The target is an SMI1/KNR4 family protein from Paenibacillus.

Target sequence: MLNISEIRQLFKLNGLSFTHGLTNEEFKQIEKTYDLRFPPDLREMLSHMLPIGHGFPIWRDLSQRGIASMRQYLNMPLEGILFDVQYNQFWYPAWGERPEDNKAALEMARQQYAKVPPLVPLYNHRYMPTEPYEVGNPVLSVYQTDVIVYGANLEDYLQIEFNRKPYEDMDFASVKPIEFWLDLDRTI

Starting minibinder: MERLRKKLIHDALDEVLELIRKYPPGEELFNKIYDVLVAYAEKVGEPESEFFEIIAEKLPFRLAFQ

Structure prediction before any mutation:
């Protein structure tokens, strides 16, 4: 169970802002709009407080412009992978033989990515996998195919990101082995 | 350890992208980026030129989405 008052304090100490949490109706609309499912612990946090300001997802803004911005944010990990397929010789082994034609390779990578555990953004380039549907999924930092675990779970991540806990104190042994994404983190 | 090194690279990318967002292209932005990269290269213990190459590899993708 999350300690919401401690998270709010952490935000205030770091000059970060938040507003009223998302309502059940807002969650229903957001999840339908973006075809996503918030992990249970992230949903719990967002139901009590919605972080606002630069770098935070604008979940509450369901205007045409807000939706376009959020779809781009949600798609950023795929675009980073496609960039590396095209320019950095990236190919995930489980996808089988890479087509020689770059256009065909990009097309195949898009199709294979649909099977990868989806990510939901948290802050800047930090994402949480939505599969398995349970508490305690790791928070990842995603720059193209350079992926690392930034926190072993949501609370651990918030403490590390906002300077309450050194990165070296993360319990890496407890990190769930998320398919695809954790294979990209070569340090585990 | 390799984990901390990669985390520091991601942190450097975060700071560089924030500077690019805040400042117009020009000498001031360039100097601020340079200072950030020097500081992180020192933390990581790598030669500045090698660290700059690592960061530059990631920037074109991110600039395409700003």
């Amino acid at each position: 169970m999350l300690n919401i008052s401690e998270i709010r304090q952490l935000f205030k100490l770091n000059g970060l802002s938040f507003t009223h949490g998302l309502t059940n109706e807002e969650f229903k609309q957001i999840e339908k709009t973006y075809d996503l499912r918030f992990p249970p612990d992230l949903r719990e946090m967002l139901s009590h407080m919605l972080p606002i300001g630069h770098g935070f997802p604008i979940w509450r803004d369901l205007s045409q412009r807000g939706i376009a911005s959020m779809r781009q944010y949600l798609n950023m990990p795929l675009e980073g992978i496609l960039f590396d397929v095209q320019y950095n010789q990236f190919w995930y082994p489980a996808w089988g033989e890479r087509p020689e034609d770059n256009k065909a390779a990009l097309e195949m990578a898009r199709q294979q990515y649909a099977k990868v555990p989806p990510l939901v953004p948290l802050y800047n380039h930090r994402y949480m996998p939505t599969e398995p549907y349970e508490v305690g999924n790791p928070v990842l930092s995603v720059y193209q195919t350079d992926v690392i675990v930034y926190g072993a779970n949501l609370e651990d991540y918030l403490q590390i990101e906002f300077n309450r806990k050194p990165y070296e104190d993360m319990d890496f042994a407890s990190v769930k082995p998320i398919e695809f994404w954790l294979d990209l983190d070569r340090t585990i | 350890m390799e984990r901390l090194r990669k985390k520091l690279i991601h942190d450097a990318l975060d700071e560089v992208l924030e500077l690019i967002r805040k400042y117009p292209p020009g000498e001031e932005l360039f100097n601020k980026i340079y200072d950030v990269l020097v500081a992180y290269a020192e933390k990581v213990g790598e030669p500045e030129s090698e660290f700059f190459e690592i960061i530059a590899e990631k920037l074109p993708f991110r600039l395409a989405f700003q």

All structures and binding outcomes here are computed predictions, and none has been measured.

## Design 1

The binder's loop residue Phe65 rests against target Gln72 and Glu79. Does Phe65→Arg change its hold? Not really; the predicted hold is about the same. Arginine forms a salt bridge with Glu79, a backbone hydrogen bond to Gln72 and a contact with target Met76, perhaps offsetting the lost ring. The starting design remains the running best.

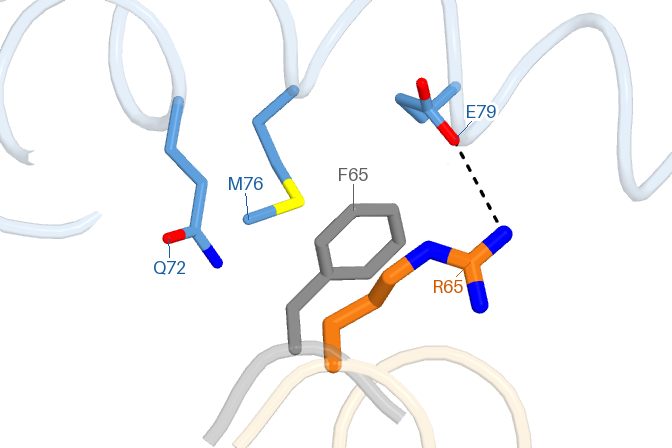
Phe65→Arg beside target Gln72, Met76 and Glu79, with the old side chain gray, the new one orange and target residues blue. These views use one predicted model apiece and draw its polar contacts as dashes; the text follows the consensus of the predictions, so the two can differ.

## Design 2

Lys7, in the binder's first helix, lies against target Ile148, Tyr150 and Tyr167. Does Lys7→Asp tighten the grip? Seemingly not; the modelled grip loosens sharply. Aspartate reaches only Tyr167, and binder Leu4 loses target Glu168. A short acid probably cannot replace lysine's long, positively charged side chain.

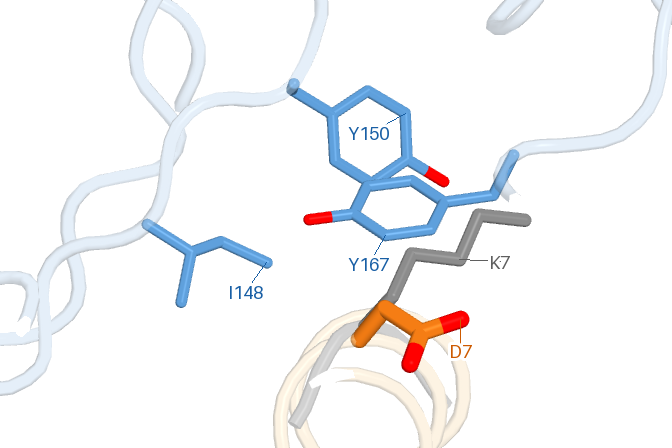
Lys7→Asp beside target Ile148, Tyr150 and Tyr167.

## Design 3

Back at the binder ring touching target Gln72 and Glu79, how does Phe65→Tyr affect affinity? Predicted affinity holds steady. Tyrosine keeps those neighbours, adds target Met76 and hydrogen-bonds to Gln72, so extra contacts here seem to matter little.

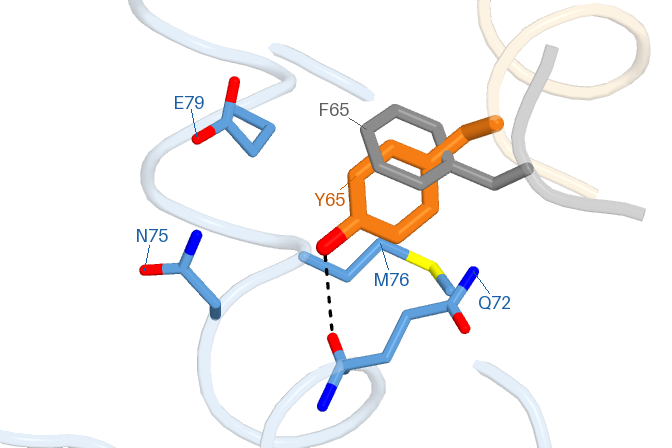
Phe65→Tyr beside target Gln72, Asn75, Met76 and Glu79.

## Design 4

What is the verdict on Lys7→Asn, where the binder meets target Ile148, Tyr150 and Tyr167? It is predicted to be highly detrimental. Asparagine retains only Tyr167, and binder Glu18 loses its hydrogen bond to target His54. Since asparagine is neutral, negative charge alone is unlikely to explain aspartate's result.

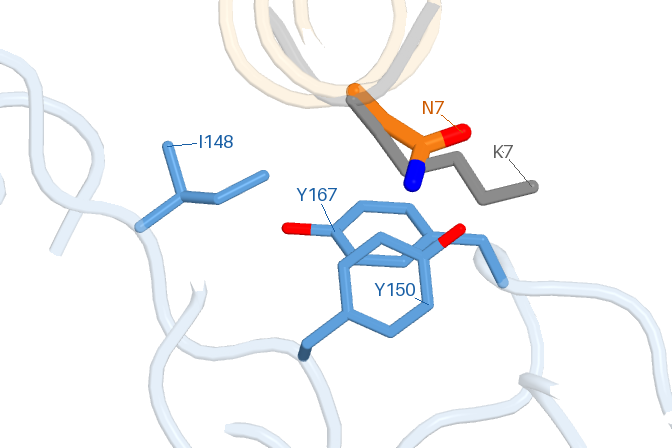
Lys7→Asn beside target Ile148, Tyr150 and Tyr167.

## Design 5

Phe61, in the binder's third helix, covers target Met76, Glu79, Gly80, Phe83 and Gln144. With Phe61→Val, does the binder hold on any differently? Not appreciably, by prediction. Valine keeps Gly80, Phe83 and Gln144, while binder Pro60 gains contact with Phe83, possibly compensating for the smaller side chain.

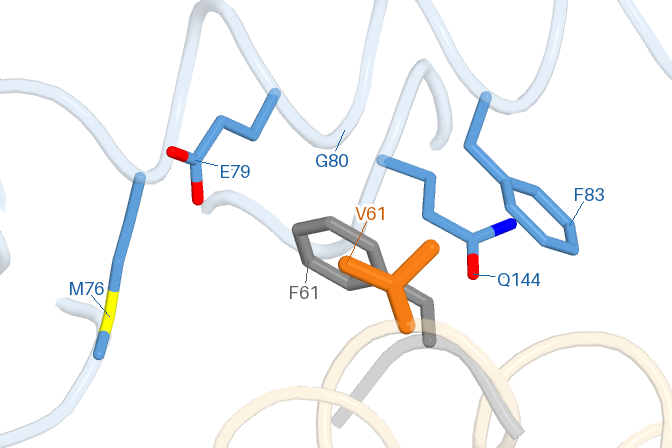
Phe61→Val beside target Met76, Glu79, Gly80, Phe83 and Gln144.

## Design 6

Glu18, in the binder's first helix, hydrogen-bonds to target His54. Does the Glu18→Asn variant hold more tightly? Seemingly not; its computed grip stays similar. Asparagine also bonds to His54, suggesting that a neutral polar group suffices.

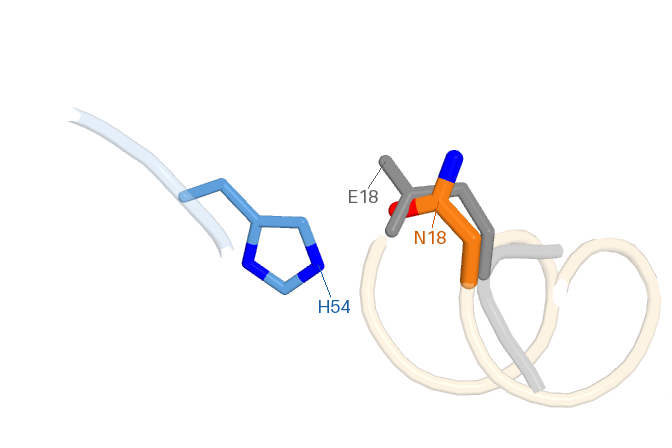
Glu18→Asn beside target His54.

## Design 7

Asp11, in the binder's first helix, makes a salt bridge with target Arg126 and a hydrogen bond to target Tyr150. What happens to affinity with Asp11→Ala? Predicted affinity falls. Alanine merely grazes Tyr150, and its methyl group can make neither polar interaction, which likely explains the drop.

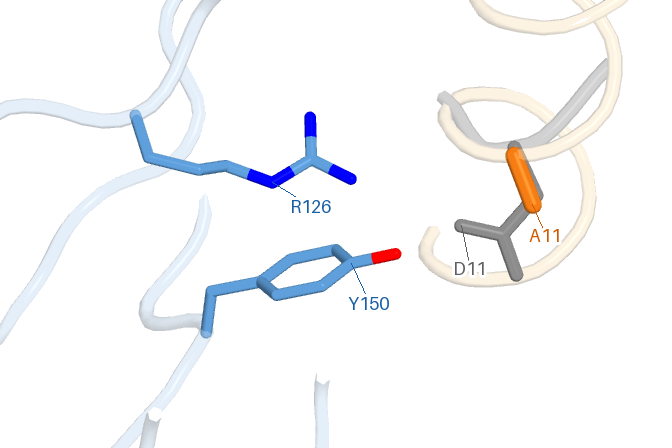
Asp11→Ala beside target Arg126 and Tyr150.

## Design 8

Lys7→Leu replaces the binder's lysine against target Ile148, Tyr150 and Tyr167 with a pure hydrocarbon. The verdict? The prediction is strongly unfavorable. Leucine keeps the same neighbours, and binder Arg3 gains Tyr167, so the contacts do not explain the loss. Together, the swaps here suggest that lysine's reach, positive charge or both matter.

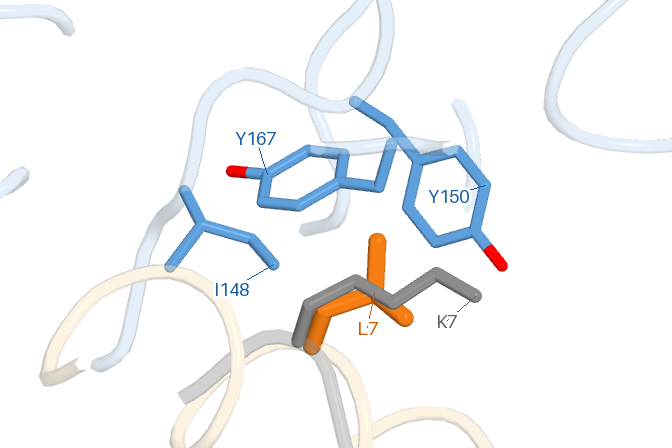
Lys7→Leu beside target Ile148, Tyr150 and Tyr167.

## Design 9

Lys58, in the binder's third helix, leans on target Asp146 and forms a salt bridge with it. Does Lys58→Phe alter the hold? Yes, the binder is predicted to hold on better, and this becomes the running best.

Phenylalanine gives up the salt bridge but still touches Asp146 and now reaches target Tyr143. Elsewhere, binder Glu18 settles against target His54, and binder Arg62 leaves target Met76. Covering the aromatic Tyr143 plausibly repays the lost charge pair, since surface salt bridges must compete with water.

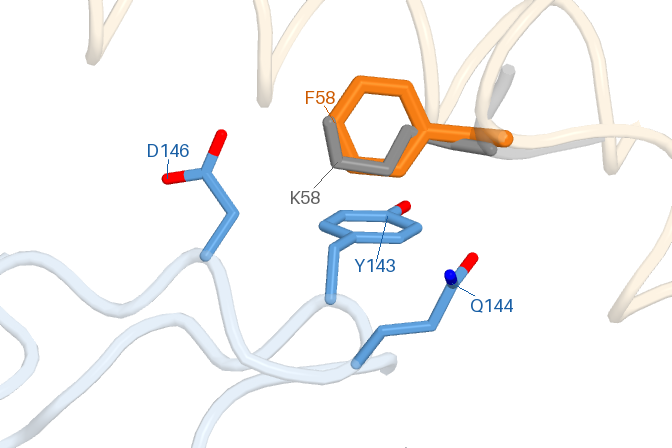
Lys58→Phe beside target Tyr143, Gln144 and Asp146.

## Design 10

With Phe58 carried forward, binder Phe65 touches target Gln72, Met76 and Glu79. Does Phe65→Arg tighten the grip in this setting? Apparently not; the expected grip is much the same. Arginine loses Gln72, keeps Met76 and forms a salt bridge with Glu79, while binder Arg62 gains a hydrogen bond to target His125. Ring for charge again looks like an even trade.

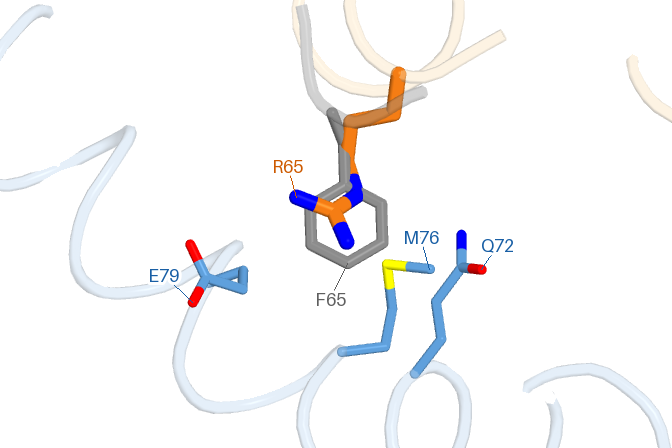
Phe65→Arg beside target Gln72, Met76 and Glu79.

## Design 11

Leu4, early in the binder's first helix, contacts target Tyr167 and Glu168. How does affinity respond to Leu4→Lys? Predicted affinity stays level. Lysine gains a salt bridge with Glu168 but leaves Tyr167, changes that may cancel. Binder Arg62 also bonds to target His125, and binder Glu18 no longer rests against target His54.

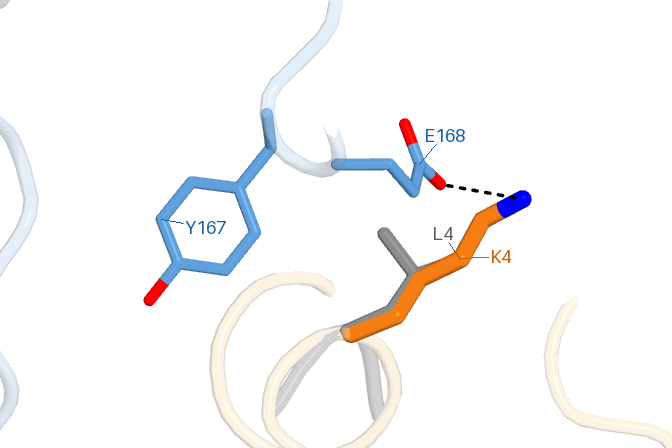
Leu4→Lys beside target Tyr167 and Glu168.

## Design 12

Ala64, in the binder's third helix, touches target Phe83. What is the verdict on Ala64→Tyr? It is neutral, by prediction. Tyrosine finds no lasting target contact, suggesting that alanine's was dispensable. Binder Arg62 and Glu18 change as in the previous design.

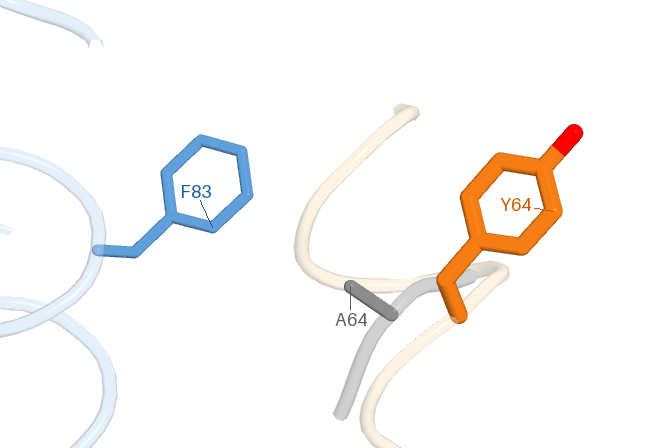
Ala64→Tyr beside target Phe83.

## Design 13

Leu13, in the binder's first helix, sits against target Tyr143. Does Leu13→Ile change the hold? Yes, the predicted hold weakens. Isoleucine still touches Tyr143. Binder Asp14 and the backbone at binder Phe65 gain hydrogen bonds to target His125 and Gln72 respectively, while binder Glu18 stops resting on target His54. These contacts give no clear explanation, though branching near the backbone may suit the helix less well.

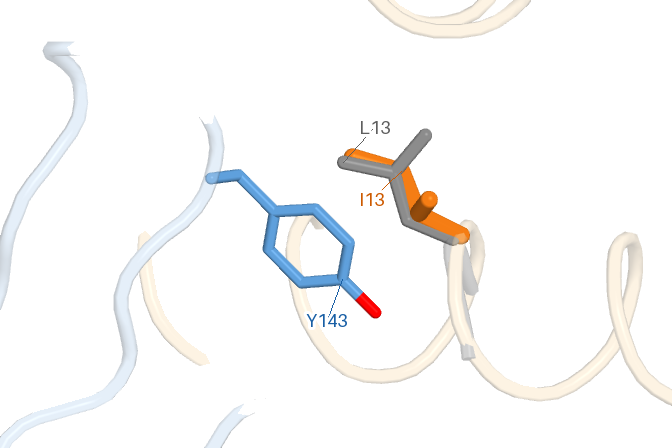
Leu13→Ile beside target Tyr143.

## Design 14

At the same contact with target Tyr143, does Leu13→Phe give a tighter grip? Seemingly not; the modelled grip loosens. The ring still meets Tyr143, binder Glu2 gains target Thr187, and binder Glu18 again eases off target His54. Both replacements reach the tyrosine, so leucine's particular shape may be what counts.

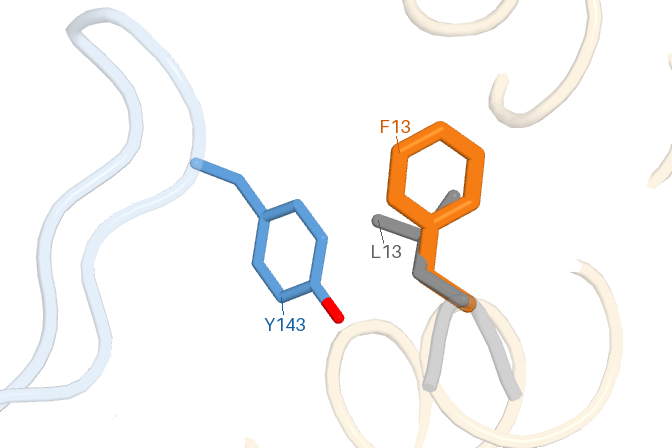
Leu13→Phe beside target Tyr143.

## Design 15

His10, in the binder's first helix, nestles among target Ser141, Tyr143, Asp146 and Ile148, hydrogen-bonding to Ser141 and Asp146. What does His10→Ser do to affinity? Predicted affinity falls steeply.

Serine bonds to target Tyr150 instead, and the binder shifts position. Its Lys7 loses Ile148, its Leu13 loses Tyr143, and its Asp11 loses the salt bridge with target Arg126. New hydrogen bonds, from binder Asp14 to target His125 and from binder Arg62 to Tyr143, apparently cannot compensate. Histidine's combination of bulk and polarity probably anchors the helix.

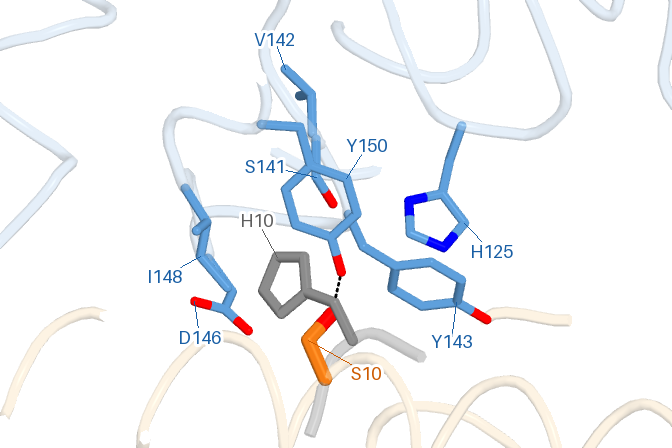
His10→Ser amid target Ser141, Tyr143, Asp146, Ile148 and Tyr150.

## Design 16

In the running best, Arg62 of the binder's third helix has no stable target contact. The verdict on Arg62→Gln? It is predicted to be beneficial, and the swap is kept. Glutamine lies against target Tyr143 and hydrogen-bonds to target Gln144, although binder Glu18 no longer leans on target His54. The shorter, neutral amide probably settles here more readily than arginine.

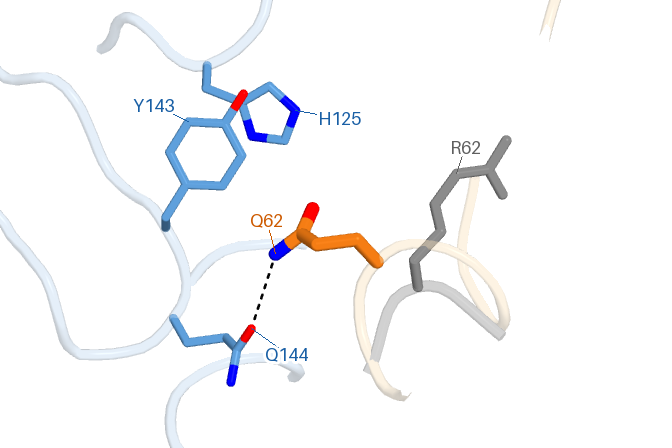
Arg62→Gln beside target His125, Tyr143 and Gln144.

## What the predictions favor

The overall best design carries Lys58→Phe/Arg62→Gln and is predicted to bind far better than the start.

Final sequence: MERLRKKLIHDALDEVLELIRKYPPGEELFNKIYDVLVAYAEKVGEPESEFFEIIAEFLPFQLAFQ

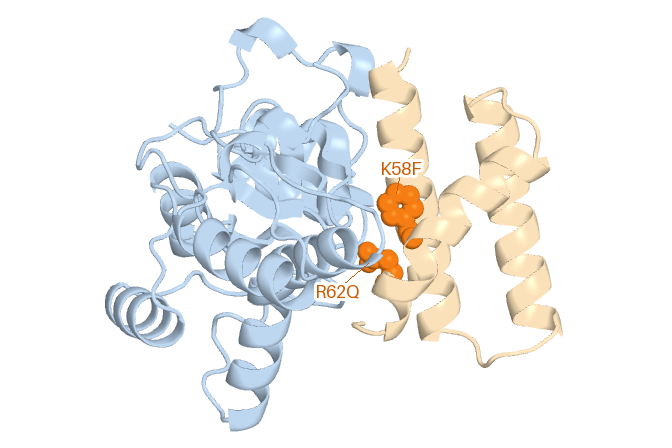
The final complex, with the target pale blue, the binder pale orange and the Lys58→Phe/Arg62→Gln side chains as orange spheres.

The predictions favor a first helix anchored on the target's strands. On the binder, that means histidine at 10 bonding to target Ser141 and Asp146, lysine at 7 lying across target Ile148, Tyr150 and Tyr167, and aspartate at 11 pairing with target Arg126. They also favor surrounding target Tyr143 with binder Leu13, an aromatic ring at 58, and a glutamine at 62 that bonds to target Gln144. Binder Asp14 and Leu17 also meet Tyr143, but their importance is untested.

Binder positions 4, 18, 61, 64 and 65 tolerate the swaps tried without predicted gain, even where a salt bridge is added. The changes to avoid are shrinking His10, removing Asp11's polar group, and replacing Lys7 with shorter acidic, polar or hydrophobic residues. Isoleucine and phenylalanine at 13 are also disfavored, even though both keep the contact with target Tyr143.